The target is phytanoyl-CoA dioxygenase, an iron-dependent enzyme that helps break down phytanic acid.

Target sequence: MRARLADRGYARWDGRLDAAACDALADLFGHLPPDQPGLRIDPTRCAALAAYRAIAPTLIDLLGPRARPVRALLFDKRDGANWALGWHQDRTVEVAEWIDVPGFGPWTRKQDRLHVAPPIAVLTAMVTVRLHLDPVGPDNGPLHVAPGSHRLGVIAEAAIDAVVERCGSAVCLAEAGDIWFYATPILHGSARAASGRRRRVLQMDIAAADLPGGLRWAADAL

The site includes strand residues G38 to R40, L73, F75 and P106 to K110, with neighbouring loops carrying Q36, W83, L85 and Q111. An 89-residue minibinder meets it mainly through its fourth helix and a long loop.

Starting binder: MIREIIRRFSPDLRRRLLAAYLEFRDTGKAPHVRIRVTNPEDVALARRLEGIKYAPSILINTDPNVVELDIEPEDFAMNGDIILRALTA

Modelled complex:
Amino acid sequence: MRARLADRGYARWDGRLDAAACDALADLFGHLPPDQPGLRIDPTRCAALAAYRAIAPTLIDLLGPRARPVRALLFDKRDGANWALGWHQDRTVEVAEWIDVPGFGPWTRKQDRLHVAPPIAVLTAMVTVRLHLDPVGPDNGPLHVAPGSHRLGVIAEAAIDAVVERCGSAVCLAEAGDIWFYATPILHGSARAASGRRRRVLQMDIAAADLPGGLRWAADAL
Amino acid sequence: MIREIIRRFSPDLRRRLLAAYLEFRDTGKAPHVRIRVTNPEDVALARRLEGIKYAPSILINTDPNVVELDIEPEDFAMNGDIILRALTA
């Protein structure tokens, strides 16, 4: 895992979730409205999942003993609204409170949750995981990544197309219970799904370090 | 309801939102889209979007007379269909 993430910036977990872990994970999706393809959730709910416990040893080996979910999103694509998501980097982290720290900003509210754009060093110390409940084939909107782009720091929007051309792209297909790991700054996107087949994904950002300047991850606040 | 708020936006704000969401739908490109809202009626309406689970993200601004809608790739993926339906309904 470590060598593959360092070199390419992405890797599939060598295991696969069993049916019981997938069923427990599926319960998180019961609260999404049918017409809403995504929801931000409390990442502390993820730490208690059997699915998280299955990958926790790998995350501790990658990031250290304090590795924990610091942001979590559900994606539940069902019908019609199947947007291709063009190449981008994840640029923000979820924090407990606004504290003005040099290099942090701009600040946003996303679903009443406070976010800030951190220095790239914060994102470089993170791993993102995608837990798949449903199969994802070539026609069902798979994740794409630009291998090695995780090492380039913040990539200006005008430079993204040239970077993807240089790095190439890799497609992250999945069976139900598969988990994809990627370095959080990696350029990624998703294709438009050709069908209305359901695609449920739990995405988690994982960090071990504390934030500087008295800032706290939202996950660490009581 | 988010549909009610969006329908009450000024024609100029509705047009700017529609242009952004149609461009994303049609091209798949995912730049940050920032829409600065300064019309007082639109500002009051846009502030009601805070806390709505499927609303666009809001850039935090110290000027009480300004709201900036901040539409990131993740926001398009989570709410693009709901917002586009509200703009075209």

Every structure and binding effect here is a computational prediction, with no experimental measurement behind it. Mutations are always in the binder, and each variant is compared with the baseline, the best design so far.

Binder loop residue K53 rests against target L39 and hydrogen-bonds through its backbone to Q111. Could you tell me whether K53→E makes a weaker binder?

Prediction: Not weaker, just about equivalent, so the baseline stays. The glutamate lies against target L39 and Q111, and the sign of the charge seems to matter little here.

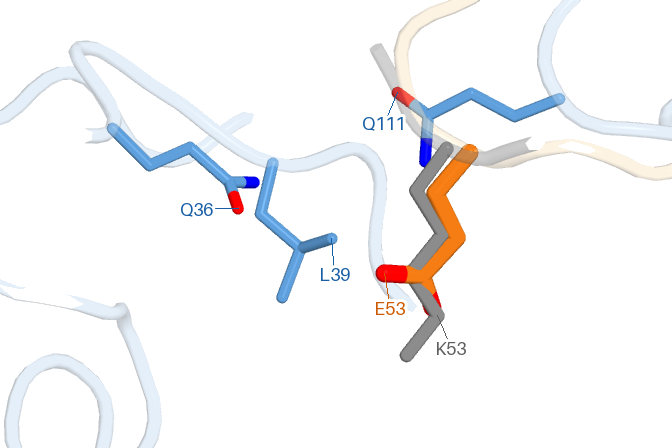
K53→E near target Q36, L39 and Q111, with the old side chain gray, the new one orange and target residues blue. These views use one predicted model apiece and draw its polar contacts as dashes; a bond that most other predictions lack is treated as absent in the text.

Binder loop residue I52 only grazes target Q111. How would you characterise the effect of I52→S?

Prediction: Favourable; modelled binding improves, and this becomes the baseline. Serine brushes target Q111 and D112, while binder S57 settles against target K110 and binder D75 loses two salt bridges. A small polar residue may suit this lightly packed spot, though the contacts do not clearly explain the gain.

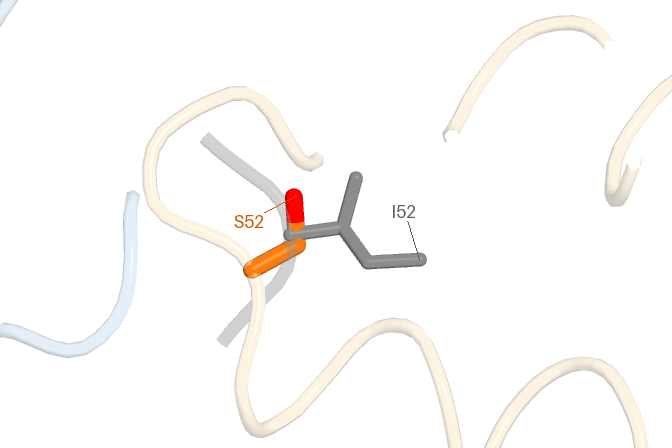
I52→S, with no target residue close enough to be drawn.

Binder K53 has its backbone hydrogen bond to target Q111, while D81, in helix 4, touches target A81 and hydrogen-bonds to W83. Is K53→P/D81→A something I'd regret ordering?

Prediction: No, it improves computed binding, and both mutations are kept. Both new residues make only light contact, and binder D75 regains its salt bridge to target K110. Proline may stiffen the loop, and alanine may sit more comfortably than a charge beside target W83, but their effects cannot be separated.

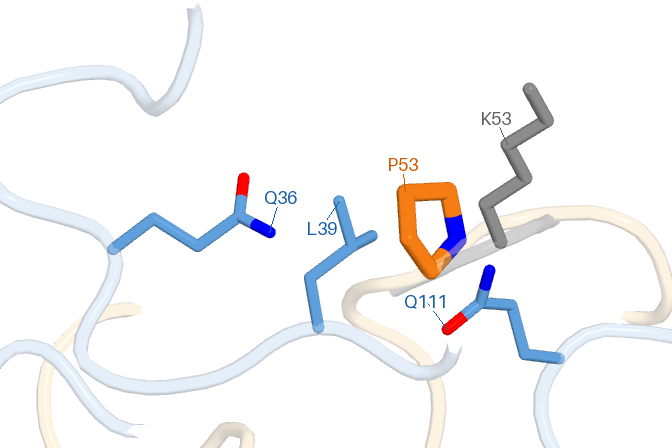
K53→P with target Q36, L39 and Q111.

Binder M78, in helix 4, lies on target G38, L39, L73 and F75. Would the M78→I variant bind less well than the baseline?

Prediction: No, it is expected to bind better, and it becomes the baseline. Isoleucine contacts target G38, R40 and L73, and binder D75 recovers its salt bridge to target R40. A compact, less flexible hydrophobic side chain probably fits this largely nonpolar patch better.

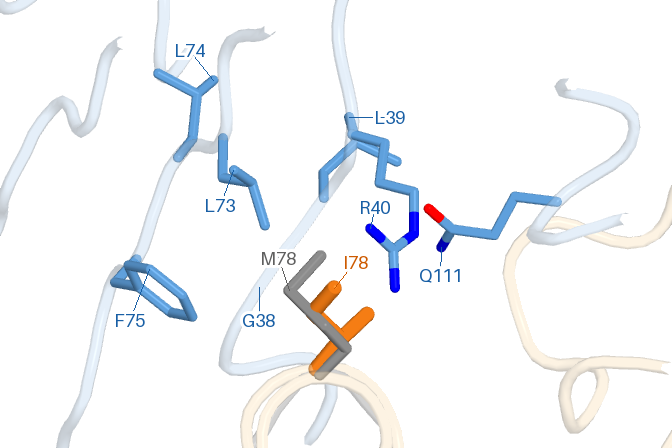
M78→I among target G38, L39, R40, L73, F75 and Q111.

Binder loop residue P31 has no lasting contact with the target. I was wondering, does P31→T weaken binding?

Prediction: No, modelled binding is about the same, and proline stays. Threonine touches and hydrogen-bonds to target E157, but the new bond may merely replace bonds to water.

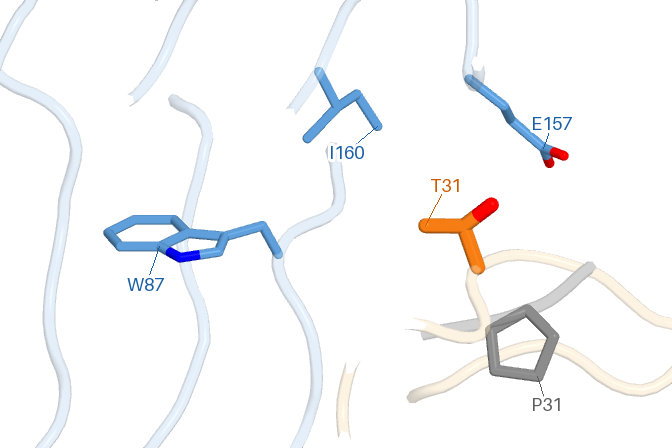
P31→T near target W87, E157 and I160.

In the binder's loops, G28 skims target A84 to G86, A30 rests on G86, I60 lies on W107 and T108 with a backbone bond to W107, and E72 forms a salt bridge with K110. What is the effect of G28→V/A30→T/I60→T/E72→K?

Prediction: Strongly unfavourable; computed binding suffers badly and the variant is dropped. V28 and T30 make only glancing contact, while T60 keeps the backbone bond and touches target W98 and W107. The salt bridge to target K110 disappears, as do those from binder E74 to target R40 and R71. Reversing a charge beside these basic residues is a plausible cause, though no mutation is isolated.

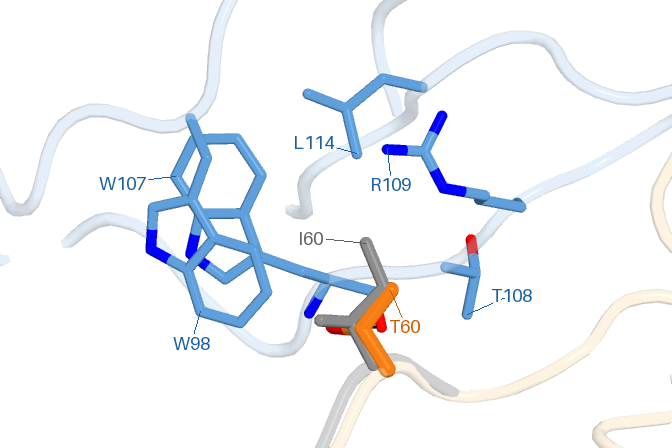
I60→T with target W98, W107, T108, R109 and L114.

Binder E72 pairs with target K110. Would I regret ordering E72→D?

Prediction: Not really; modelled binding is essentially unchanged, and so is the baseline. Aspartate keeps the salt bridge, suggesting that either acid can reach the lysine.

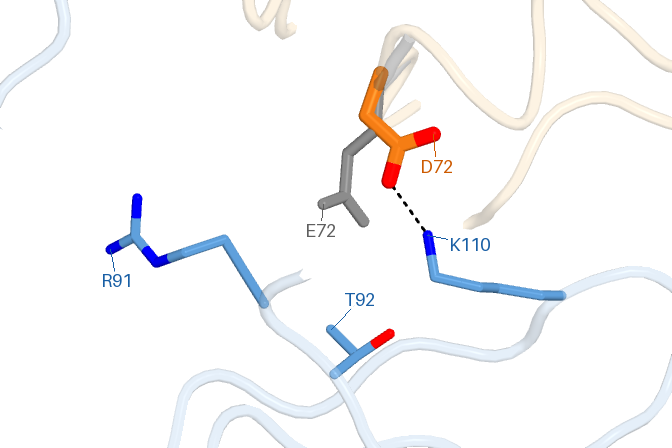
E72→D with target R91, T92 and K110.

Binder loop residue N39 makes no regular target contact, and E72 still pairs with target K110. Would N39→D/E72→D bind less well?

Prediction: No, it is expected to bind about as well, and is not kept. Binder D72 again holds the salt bridge, while D39 stays clear of the target, which probably explains why it adds nothing.

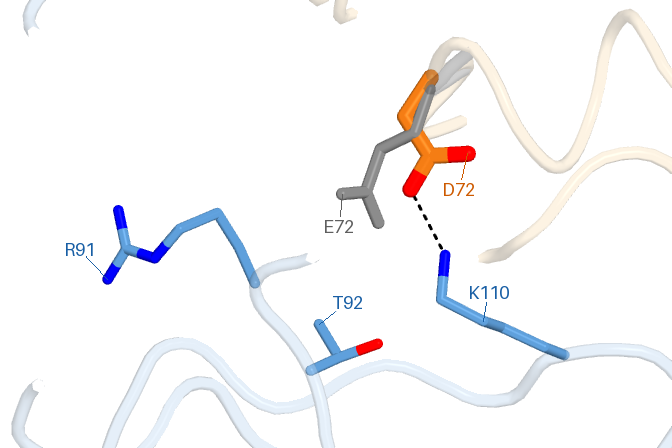
E72→D in the double mutant, with target R91, T92 and K110.

Binder I82, in helix 4, leans on target D35 and Q36. Might you tell me if I82→V makes a weaker binder?

Prediction: It is computed to be roughly equivalent, and isoleucine stays. Valine keeps only the Q36 contact, while binder I78 gains a backbone bond to target G38. The extra carbon appears dispensable against this polar loop.

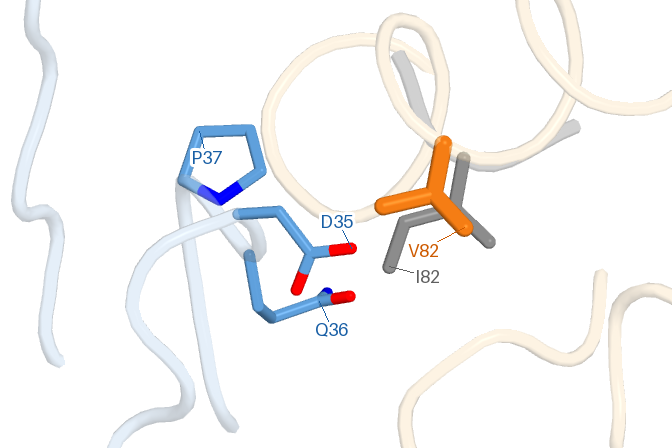
I82→V beside target D35, Q36 and P37.

Binder N79, also in helix 4, has no persistent target contact. How would you describe the effect of N79→T?

Prediction: Unfavourable; modelled binding suffers, so asparagine stays. Threonine just reaches target Q36 and Q111, which does not explain the loss. Its branching next to the backbone might disturb the local helix.

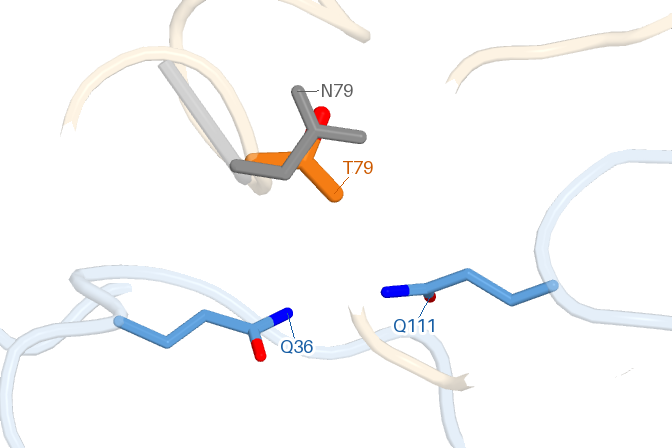
N79→T near target Q36 and Q111.

Binder loop residue H32 grazes target E157 and G51 has no steady partner. Binder strand residue D70 rests on target T108, and I78 on G38, R40 and L73. Is H32→N/G51→N/D70→E/I78→A an order I'd regret?

Prediction: Probably; computed binding gets much worse, and the baseline stands. The new residues at 32, 51 and 70 make only faint contact, and binder S57 loses its hydrogen bond to target K110. Binder A78 reaches only target G38, so an underfilled hydrophobic patch is a likely contributor, although the other mutations may share the blame.

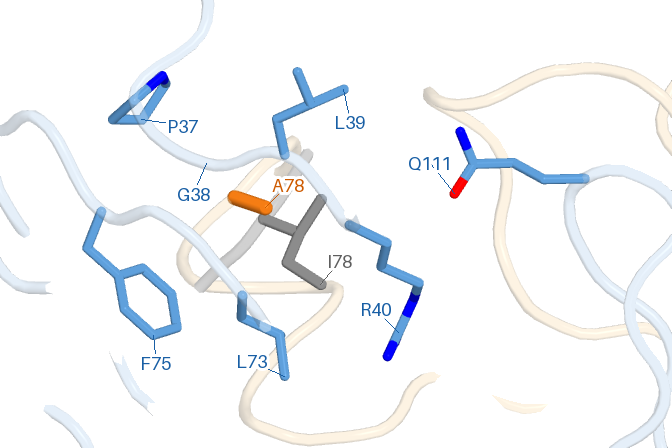
I78→A among target P37 to R40, L73, F75 and Q111.

Binder I60 lies on target W107 and T108, E72 pairs with K110, and helix 4 residues F76 and G80 skim W83. Would I60→L/E72→D/F76→Y/G80→A bind less well than the baseline?

Prediction: No, it is expected to bind better, and all four mutations carry forward. L60 keeps the backbone bond to target W107 and extends its packing to W98 and L114. Binder A80 and F24 now press on target W83, D72 keeps its salt bridge, and Y76 has no steady contact. Fuller hydrophobic packing and alanine's preference for helices may both help. E72→D was neutral alone, and the others are not isolated.

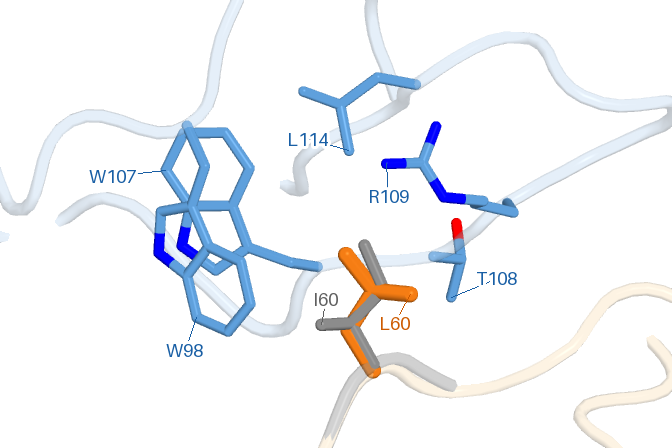
I60→L with target W98, W107, T108, R109 and L114.

Binder R25, in helix 2, lies on target W83. In the long binder loop, G51 brushes target D112, Y54 touches and hydrogen-bonds to Q36, and I58 makes a backbone bond with R109. Could you say whether R25→I/G51→D/Y54→F/I58→K weakens binding?

Prediction: Modelled binding is about equivalent, so nothing is kept. I25 still lies on target W83, F54 touches Q36 without the hydrogen bond, and K58 retains the backbone bond. D51 brings a like charge near target D112, while binder R3 gains a salt bridge to target D35. Small gains and losses may cancel.

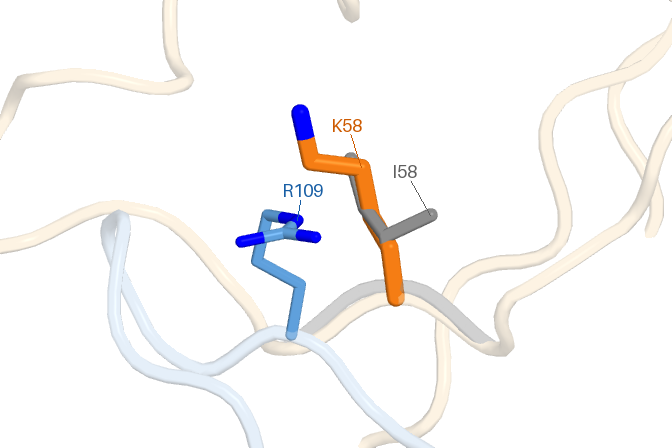
I58→K beside target R109.

Binder strand residue V37 has no regular target contact, E50 grazes target D112, P53 now bonds through its backbone to Q111, and L60 lies on W98, W107, T108 and L114. How would you characterise V37→I/E50→F/P53→E/L60→V?

Prediction: Neutral; computed binding is much the same, and the baseline holds. I37 and F50 make no lasting contact, E53 keeps the backbone bond and adds target L39, and V60 loses only L114. That last contact may therefore be optional, unless another mutation compensates.

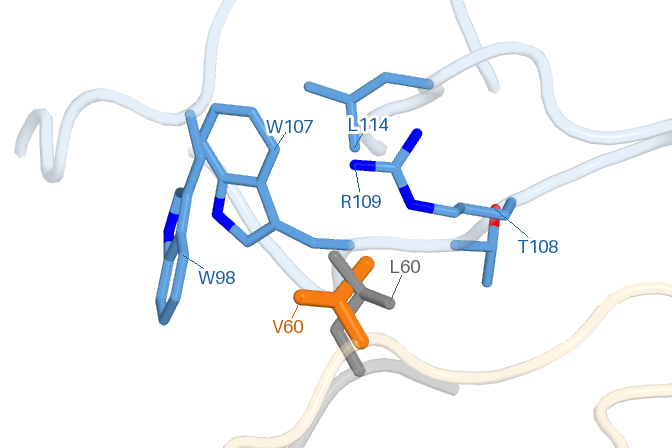
L60→V with target W98, W107, T108, R109 and L114.

Binder A77, in helix 4, lightly touches target P37, F75 and L85. Is A77→S something I'd regret?

Prediction: Not really; modelled binding barely moves, and alanine stays. Serine has the same light contacts, so there seems to be room for a hydroxyl but no benefit from it.

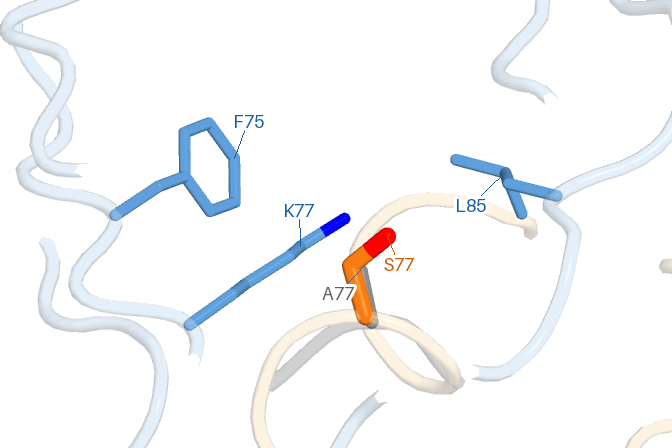
A77→S near target F75, K77 and L85.

Binder R25 lies on target W83, S52 brushes Q111, I58 has its backbone bond with R109, and L59 rests on P106. Would R25→D/S52→E/I58→V/L59→V bind less well?

Prediction: Yes, it is expected to bind less well, and is set aside. D25 trades target W83 for a salt bridge and hydrogen bond with R192, while E52 and V58 keep their predecessors' contacts. V59 leaves target P106 and only skims W107 and T108. Lost packing may outweigh the new charge pair, though no single cause is established.

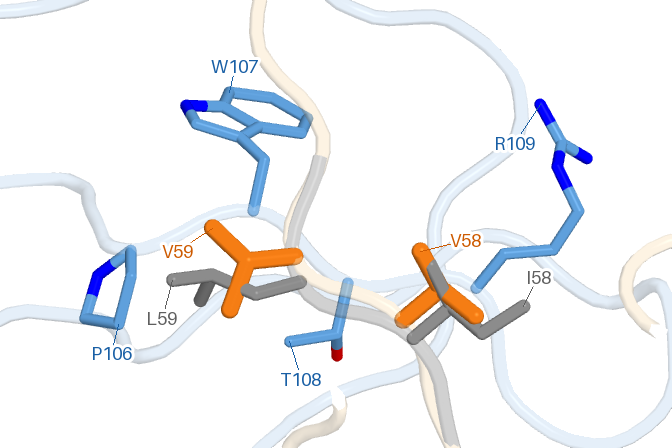
I58→V/L59→V beside target P106, W107, T108 and R109.

The best design overall carries I52→S/K53→P/I60→L/E72→D/F76→Y/M78→I/G80→A/D81→A. It is predicted to bind far better than the start, with a confidently modelled interface.

Final binder: MIREIIRRFSPDLRRRLLAAYLEFRDTGKAPHVRIRVTNPEDVALARRLEGSPYAPSILLNTDPNVVELDIDPEDYAINAAIILRALTA

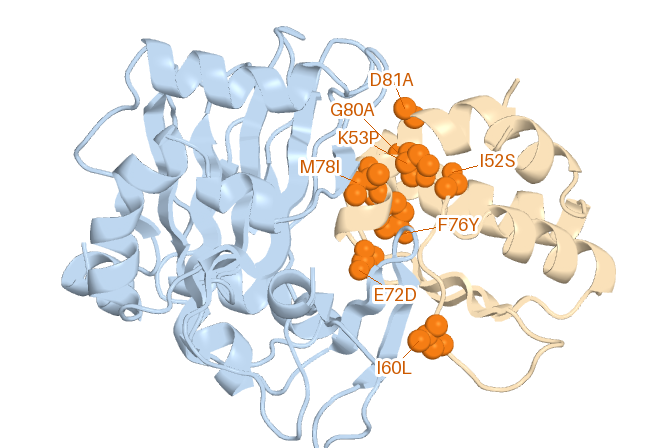
The final complex, with the target pale blue, the binder pale orange and side chains that differ from the start as orange spheres.

The predictions favour a binder whose loop pairs backbone to backbone with the target's strand, position 58 with R109 and position 60 with W107. Binder position 60 suits a hydrophobic side chain beside target W98 and W107, and leucine at 59 covers target P106. At binder position 78, isoleucine is preferred to methionine against the patch around target G38 and L73. Target W83 is well served by binder F24, R25 and small alanines at 80 and 81. Acids at binder positions 72 and 74 complement target K110, R40 and R71, and serine is favoured over isoleucine at 52.

The predictions argue against threonine at binder position 79. Less certainly, since these came in groups, they discourage a positive charge at 72, alanine at 78, and giving up the packing at 25 and 59. An extra polar contact at the rim, such as one to target E157, need not improve predicted binding.